# Shaping a minibinder against a DUF664 protein

The starting design is a 64-residue minibinder that lays two helices against a DUF664 domain-containing protein from a Chloroflexia bacterium. Every structure and outcome here comes from a model's predictions, not from experiment.

Target: MIPIARAIEASLAGLVGDALRQIDGVPGDDLNTWRPAAGLEDINTFAALLTHLLGAGEYWTLEAVGGHDLGRDRDAEFRTQTTAAHLRDRADRWLSAVGEVLGVLTEADLTRVPALDRGFSPTSGAADTPDDWTVADCLIHAIDHTATHLGHLQIQRQIWNAEHATGS

Starting design: NRLTENLLEIAAELLVAANSDEPTPEQRKKLERRIERVIGIIARYSGMTPEEALAEATKLAKEQ

The predicted pose of the binder on its target:
Amino acid sequence: MIPIARAIEASLAGLVGDALRQIDGVPGDDLNTWRPAAGLEDINTFAALLTHLLGAGEYWTLEAVGGHDLGRDRDAEFRTQTTAAHLRDRADRWLSAVGEVLGVLTEADLTRVPALDRGFSPTSGAADTPDDWTVADCLIHAIDHTATHLGHLQIQRQIWNAEHATGS
Amino acid sequence: NRLTENLLEIAAELLVAANSDEPTPEQRKKLERRIERVIGIIARYSGMTPEEALAEATKLAKEQ
């Protein structure tokens, strides 16, 4: 594995580990149904945030770079009912598959433009993705997107903790 | 912080590539934009300023 690919793999693993830590001890009902504050109905559940984080991570690393056909349904991610165990298992499978994709990555691959223009926009907008994004851009975007939603999970966990404070 | 160290390593590797003789001017501009993006991630999650993160990544790049 080339040095930059090792650093990308380690970054994704660290970010995903931190993201999964945000649901430690959250009851399964809260995982799927609890939202911060009434009147903010567009706020996602923990399950939706983590499912979307993993779905985007899988898309950018396994499909965009690795050439897998995932059949991702982005809209369904925000309606997900799941368990912490299923999310952890999915993350483990993703990181294992990422290790295989990155394990065969060459420096020449970093400049390759993957075929992403088949009517799907990786940023959720049709045809908004720059046509000249290379494998390197896709991998950096995967890190950026994962880190962004980790930030959302961290804030959501802080609010959840404040409402469910132990010992007070 | 392991995450910060790993992100700094990515930035350092991109800096090594950008400062070499191999990239065309267009390829160098793309590398610089990727470096800027990684520096932005480091700043958001480490508490370093973008200037501090770039300086640290540059130091690591010179050690390679």

The binder's helix 1 makes largely nonpolar contacts along the target's I4 to L15. Helix 2 presents basic side chains to the target's D132, D137 and D144 and covers its I140. Each variant is built from, and compared with, the template: the best design so far.

## Contacts on helices 1 and 2

The first substitution is N to Y at position 6, where the asparagine rests against target A10 and S11. This variant is predicted to be a far weaker binder than the template. The model cannot place it reliably, perhaps because a ring needs more room than this spot offers.

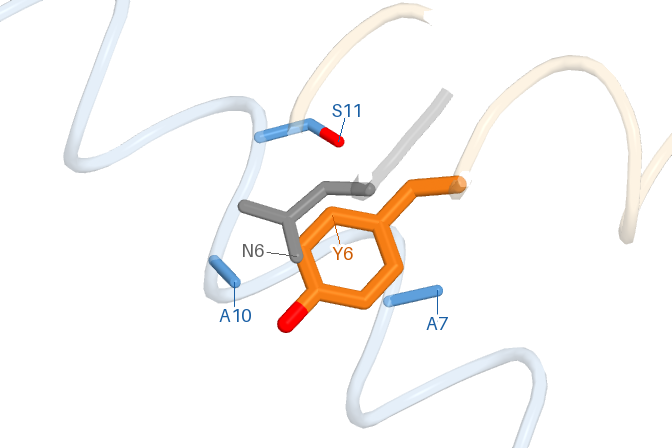
N to Y at position 6 near target A7, A10 and S11, with the old side chain gray, the new one orange and target residues blue. These views use one predicted model apiece and draw its polar contacts as dashes; a bond that most other predictions lack is treated as absent in the text.

Next is Y to F at position 45. The tyrosine touches target A147 and hydrogen-bonds to its backbone. The prediction is a better binder, which becomes the template. F45 gives up the hydrogen bond but contacts target A147 and L150, while binder K30 gains a hydrogen bond to the target's D132 backbone. This patch seems to suit a wholly nonpolar side chain.

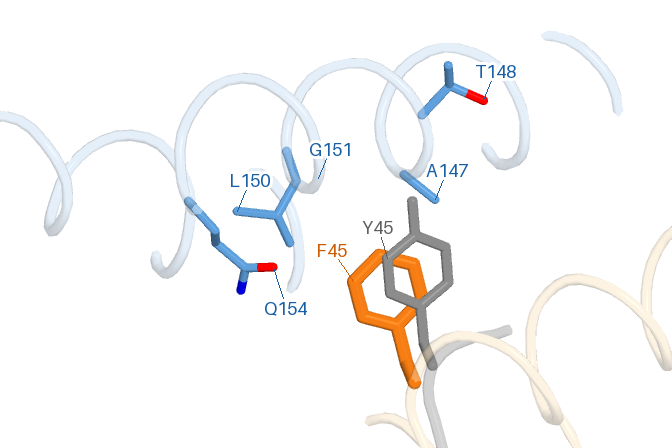
Y to F at position 45, with target A147, L150 and G151.

L to F at position 7 replaces a leucine that only grazes target S11 and I143. The modelled grip is much looser than before. F7 meets target S11, L15 and I143, but binder L3 trades target S11 for G14, and binder R34 and V38 lose contacts. The ring may wedge its neighbours out of place.

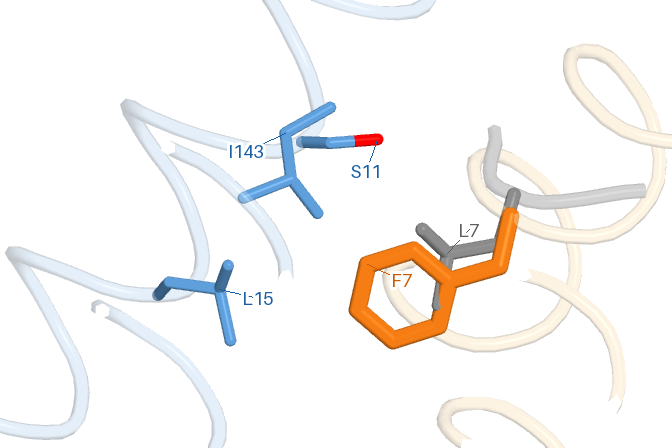
L to F at position 7, with target S11, L15 and I143.

R to M at position 37 replaces an arginine that lies across target I140, H141 and D144, hydrogen-bonding to H141 and forming a salt bridge with D144. The variant is predicted to bind far worse. Methionine still touches I140 and D144, but binder N6 and R34 lose contacts. The likely cause is that an uncharged chain cannot reproduce arginine's polar bonds.

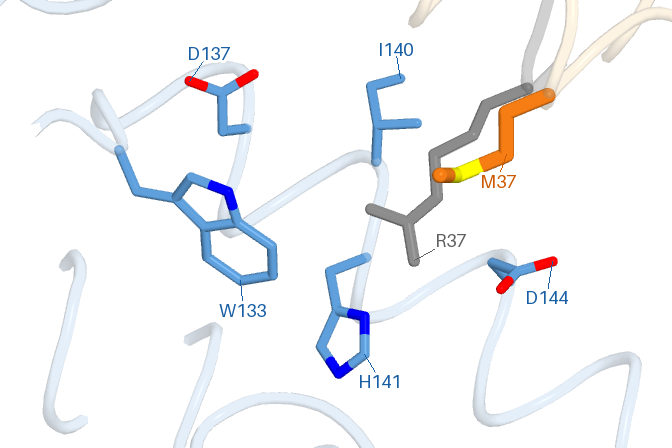
R to M at position 37, with target I140, H141 and D144.

## The face of helix 1

L to K at position 7 again replaces the leucine that brushes target S11 and I143. Lysine gives a much weaker predicted binder, with no dependable pose. A charge is probably costly to bury beside the target's I143 and L15.

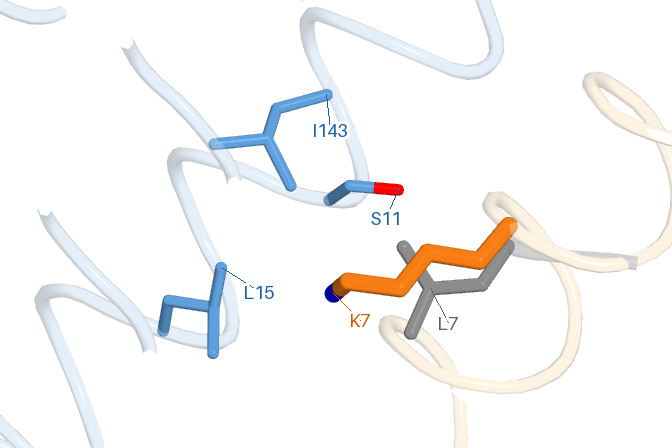
L to K at position 7, overlaid on the template's pose, with target S11, L15 and I143.

I to K at position 10 changes the residue nestled against target I4, A7 and I8. The computed result is a far worse binder whose placement is uncertain. These nonpolar neighbours presumably cannot compensate a charge for the water it sheds.

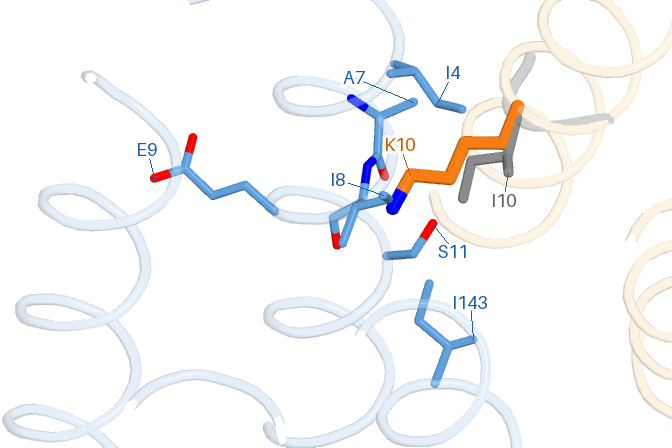
I to K at position 10, overlaid on the template's pose, with target I4, A7 and I8.

I to F at position 10 offers the same target trio an aromatic ring in place of isoleucine. The predicted hold is much looser, and no clear pose emerges. Being hydrophobic is apparently not enough; the ring may be too large or the wrong shape.

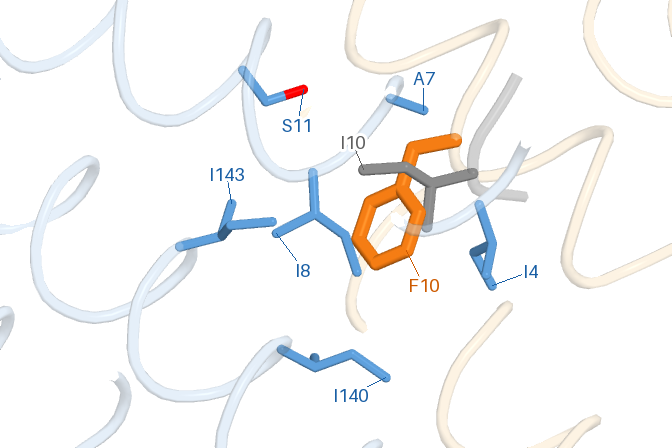
I to F at position 10, with target I4, A7, I8 and I143.

L to F at position 3 alters a leucine touching target S11 and L15. The variant is expected to bind worse. F3 keeps L15 but not S11, and binder I41 loses a contact with target I143. The rigid ring may follow this surface less closely than leucine does.

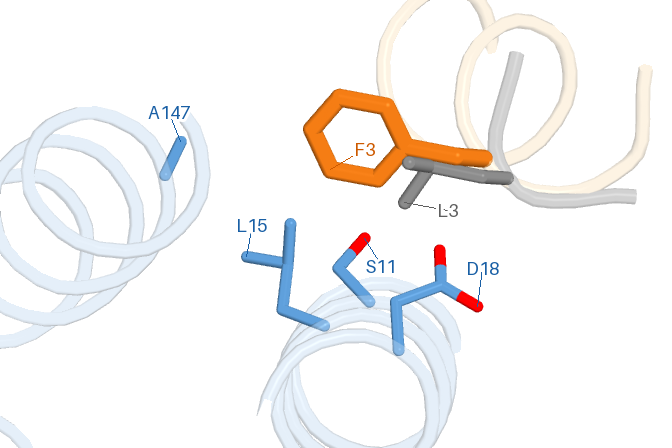
L to F at position 3, with target S11 and L15.

I to S at position 10 puts a small polar residue where isoleucine meets target I4, A7 and I8. It is modelled as by far the weaker binder, without a trustworthy pose. Serine likely leaves the patch unfilled. Together with lysine and phenylalanine, it suggests that both size and nonpolar character matter here.

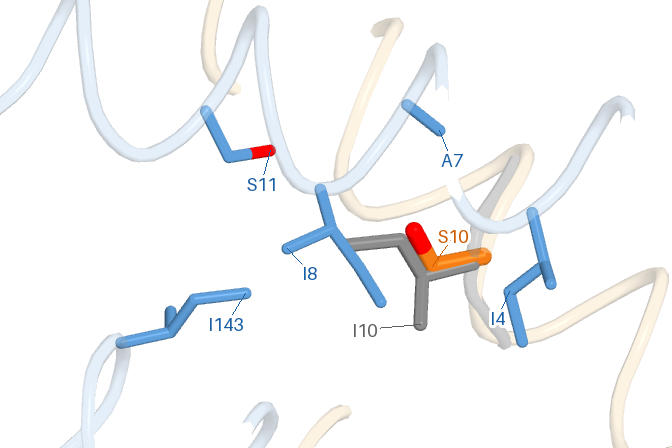
I to S at position 10, overlaid on the template's pose, with target I4, A7 and I8.

N to L at position 6 swaps the amide beside target A10 and S11 for a hydrocarbon of similar size. The prediction is a far worse binder that the model cannot position reliably. Bulk alone therefore seems not to explain the tyrosine result; this spot may prefer a compact polar group.

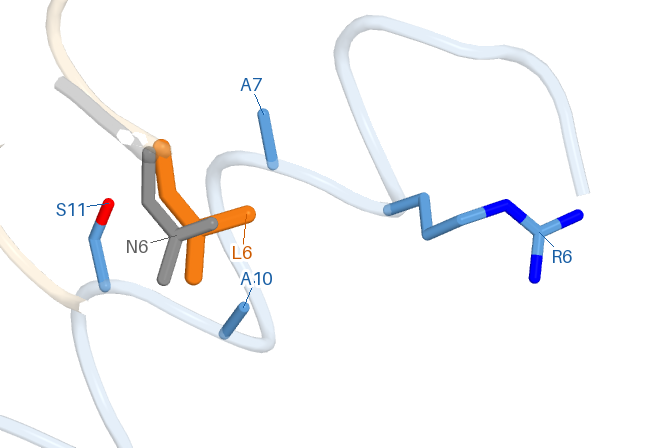
N to L at position 6, overlaid on the template's pose, with target A7, A10 and S11.

## The face of helix 2

F to I at position 45 replaces the ring lying against target A147 and L150. The predicted grip is tighter than before, and this variant becomes the template. I45 only skims target L15 and A147. Binder L7 gains contact with target S11, while binder K30 loses its backbone hydrogen bond and R34 loses some contact with target D137. The contacts do not clearly explain the gain, though a smaller nonpolar residue may let the helices settle better.

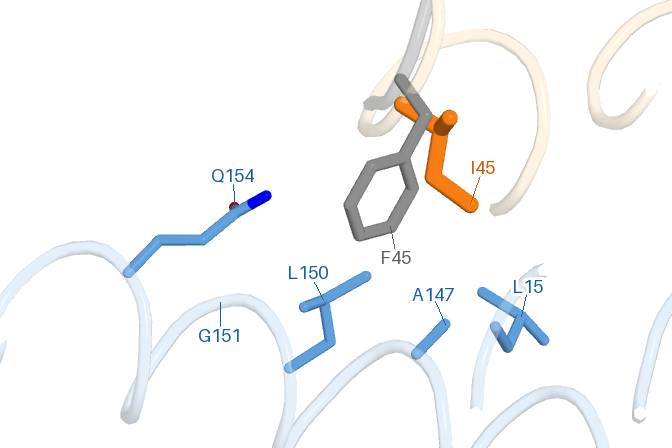
F to I at position 45, with target L15, A147 and L150.

R to M at position 37 is now tried on the I45 template, where the arginine still bonds to target H141 and D144. The variant is again predicted to bind far worse, this time with no reliable pose. The same result in both backgrounds suggests that R37 anchors the interface.

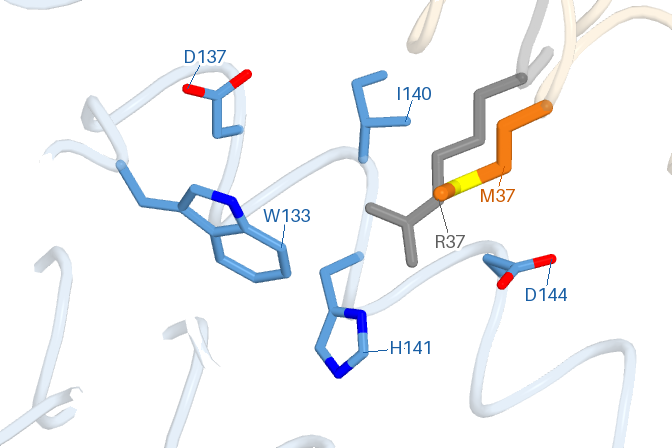
R to M at position 37 on the I45 template, with target I140, H141 and D144.

L to F at position 31 changes a residue with no consistent target contact. The variant is computed to be neither stronger nor weaker, and the template stays. F31 makes no lasting contact either, which probably explains the tie, although binder K30 and R34 regain the contacts they lost with I45.

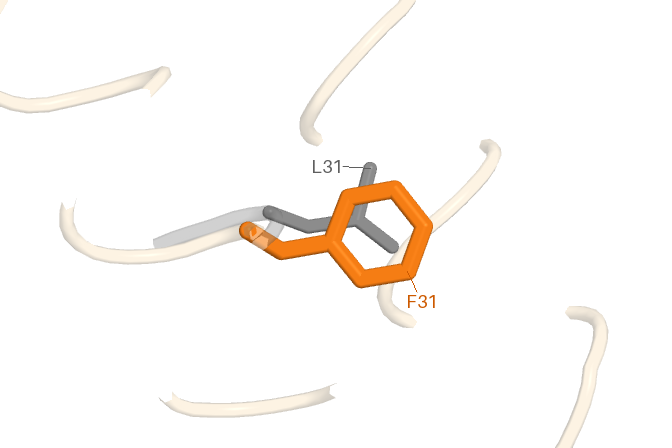
L to F at position 31, with no target residue close enough to be drawn.

R to K at position 34 replaces an arginine that hydrogen-bonds to target T134, touches A136 and I140, and pairs with D137. The model predicts a worse binder. Lysine keeps everything except the hydrogen bond, so it may bear the cost of confining a long, charged chain for less return.

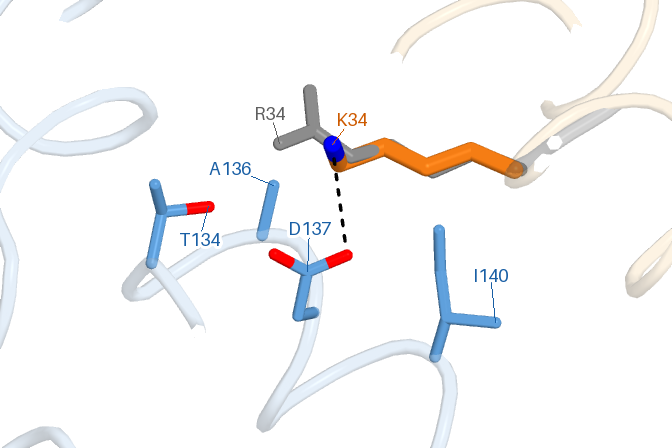
R to K at position 34, with target T134, A136, D137 and I140.

K to R at position 30 alters the residue salt-bridged to target D132. The modelled grip is no tighter or looser, so lysine stays. Arginine keeps the bridge and leans against D132, suggesting that either basic residue serves.

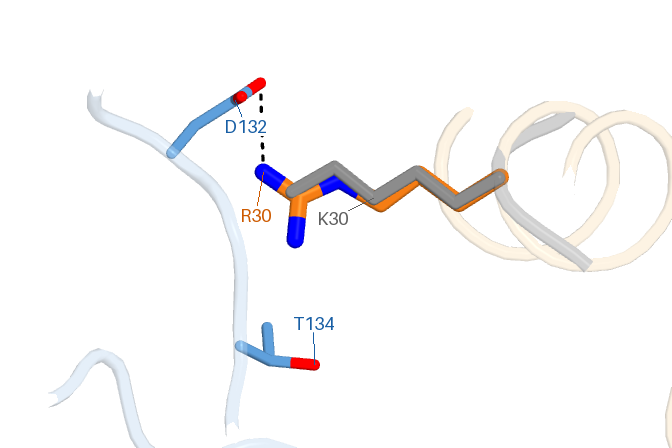
K to R at position 30, with target D132 and T134.

## The nonpolar patch and the acidic surface

I to F at position 10 is tested on the I45 template, again replacing the isoleucine against target I4, A7 and I8. The variant is predicted to bind far worse and has no settled pose. The change at position 45 does not appear to have made room for a ring here.

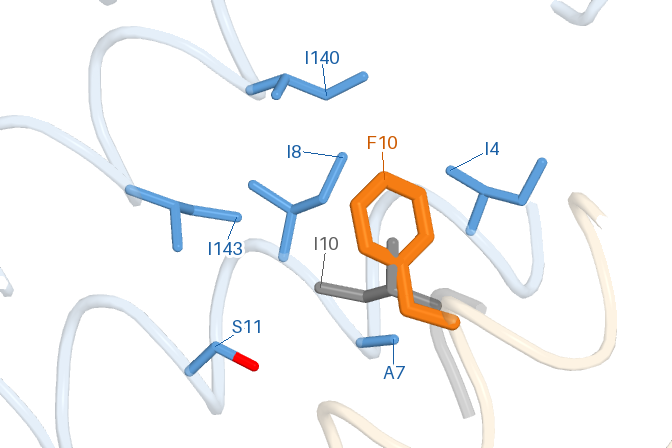
I to F at position 10 on the I45 template, with target I4, A7, I8 and I143.

R to A at position 34 removes the side chain that reaches target T134, A136, D137 and I140. This variant is the stronger predicted binder and becomes the template. A34 has only faint contact with D137 and I140. Binder E13 now reaches target P3, and binder Q27 touches and hydrogen-bonds to target T111, while binder N6 and L7 lose their contacts around target S11. Alanine favors helices and may let the binder shift into a better seat. A long basic chain seems to carry a cost here, which arginine offsets better than lysine and alanine avoids.

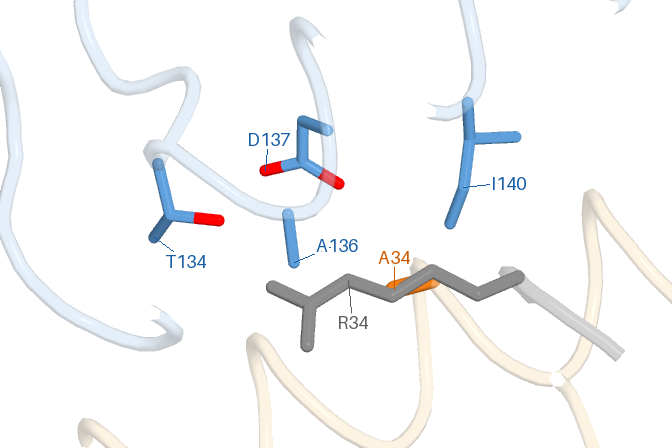
R to A at position 34, with target T134, A136, D137 and I140.

R to K at position 44 changes a residue salt-bridged to target D144. The prediction is no real change in binding, and arginine is retained. K44 has no persistent target contact, so this bridge probably contributes little.

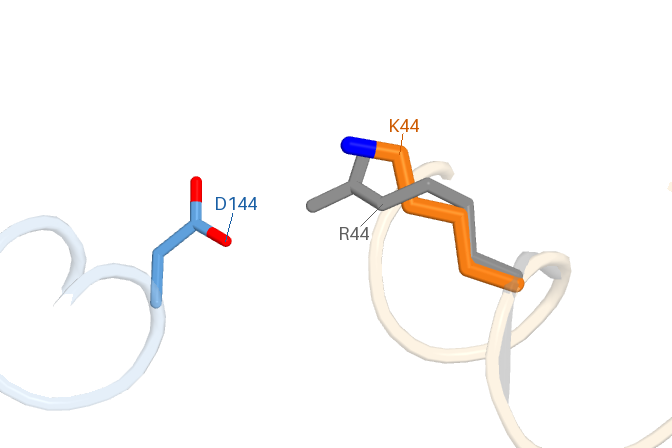
R to K at position 44, with target D144.

## What the target wants

The best design carries I in place of Y at position 45 and A in place of R at position 34. It is predicted to bind far better than the starting design, and its interface is modelled with confidence.

Final design: NRLTENLLEIAAELLVAANSDEPTPEQRKKLERAIERVIGIIARISGMTPEEALAEATKLAKEQ

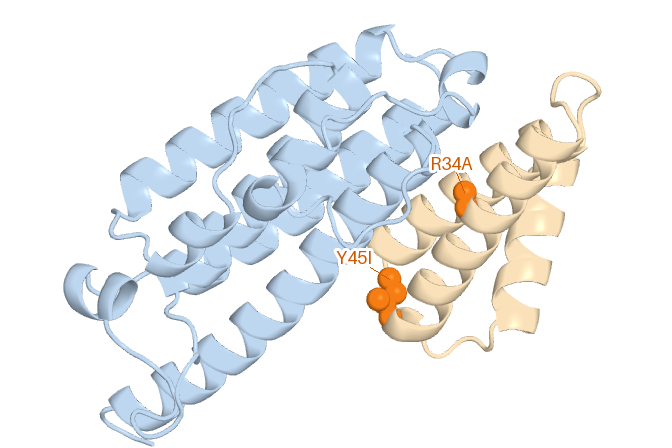
The final complex, with the target pale blue, the binder pale orange and side chains that differ from the start as orange spheres.

On the binder's helix 1, the predictions favor medium-sized aliphatic residues: I10 against target I4, A7 and I8, L3 against target S11 and L15, and leucine at position 7. They disfavor phenylalanine at all three, lysine at 7 or 10, and serine at 10. Asparagine at position 6 beats leucine and tyrosine, although it has no steady contact in the final model.

On helix 2, they favor keeping R37, whose charged tip engages target H141 and D144, and avoiding methionine there. Position 45 does best with isoleucine and position 34 with alanine. In the final model, binder R33 pairs with target D132 and D137, and binder Q27 and L31 meet target T111. Positions 30, 31 and 44 tolerate the substitutions tried. Overall, the predictions favor a closely fitted nonpolar face and a well-placed arginine over added bulk or preserving every polar bond.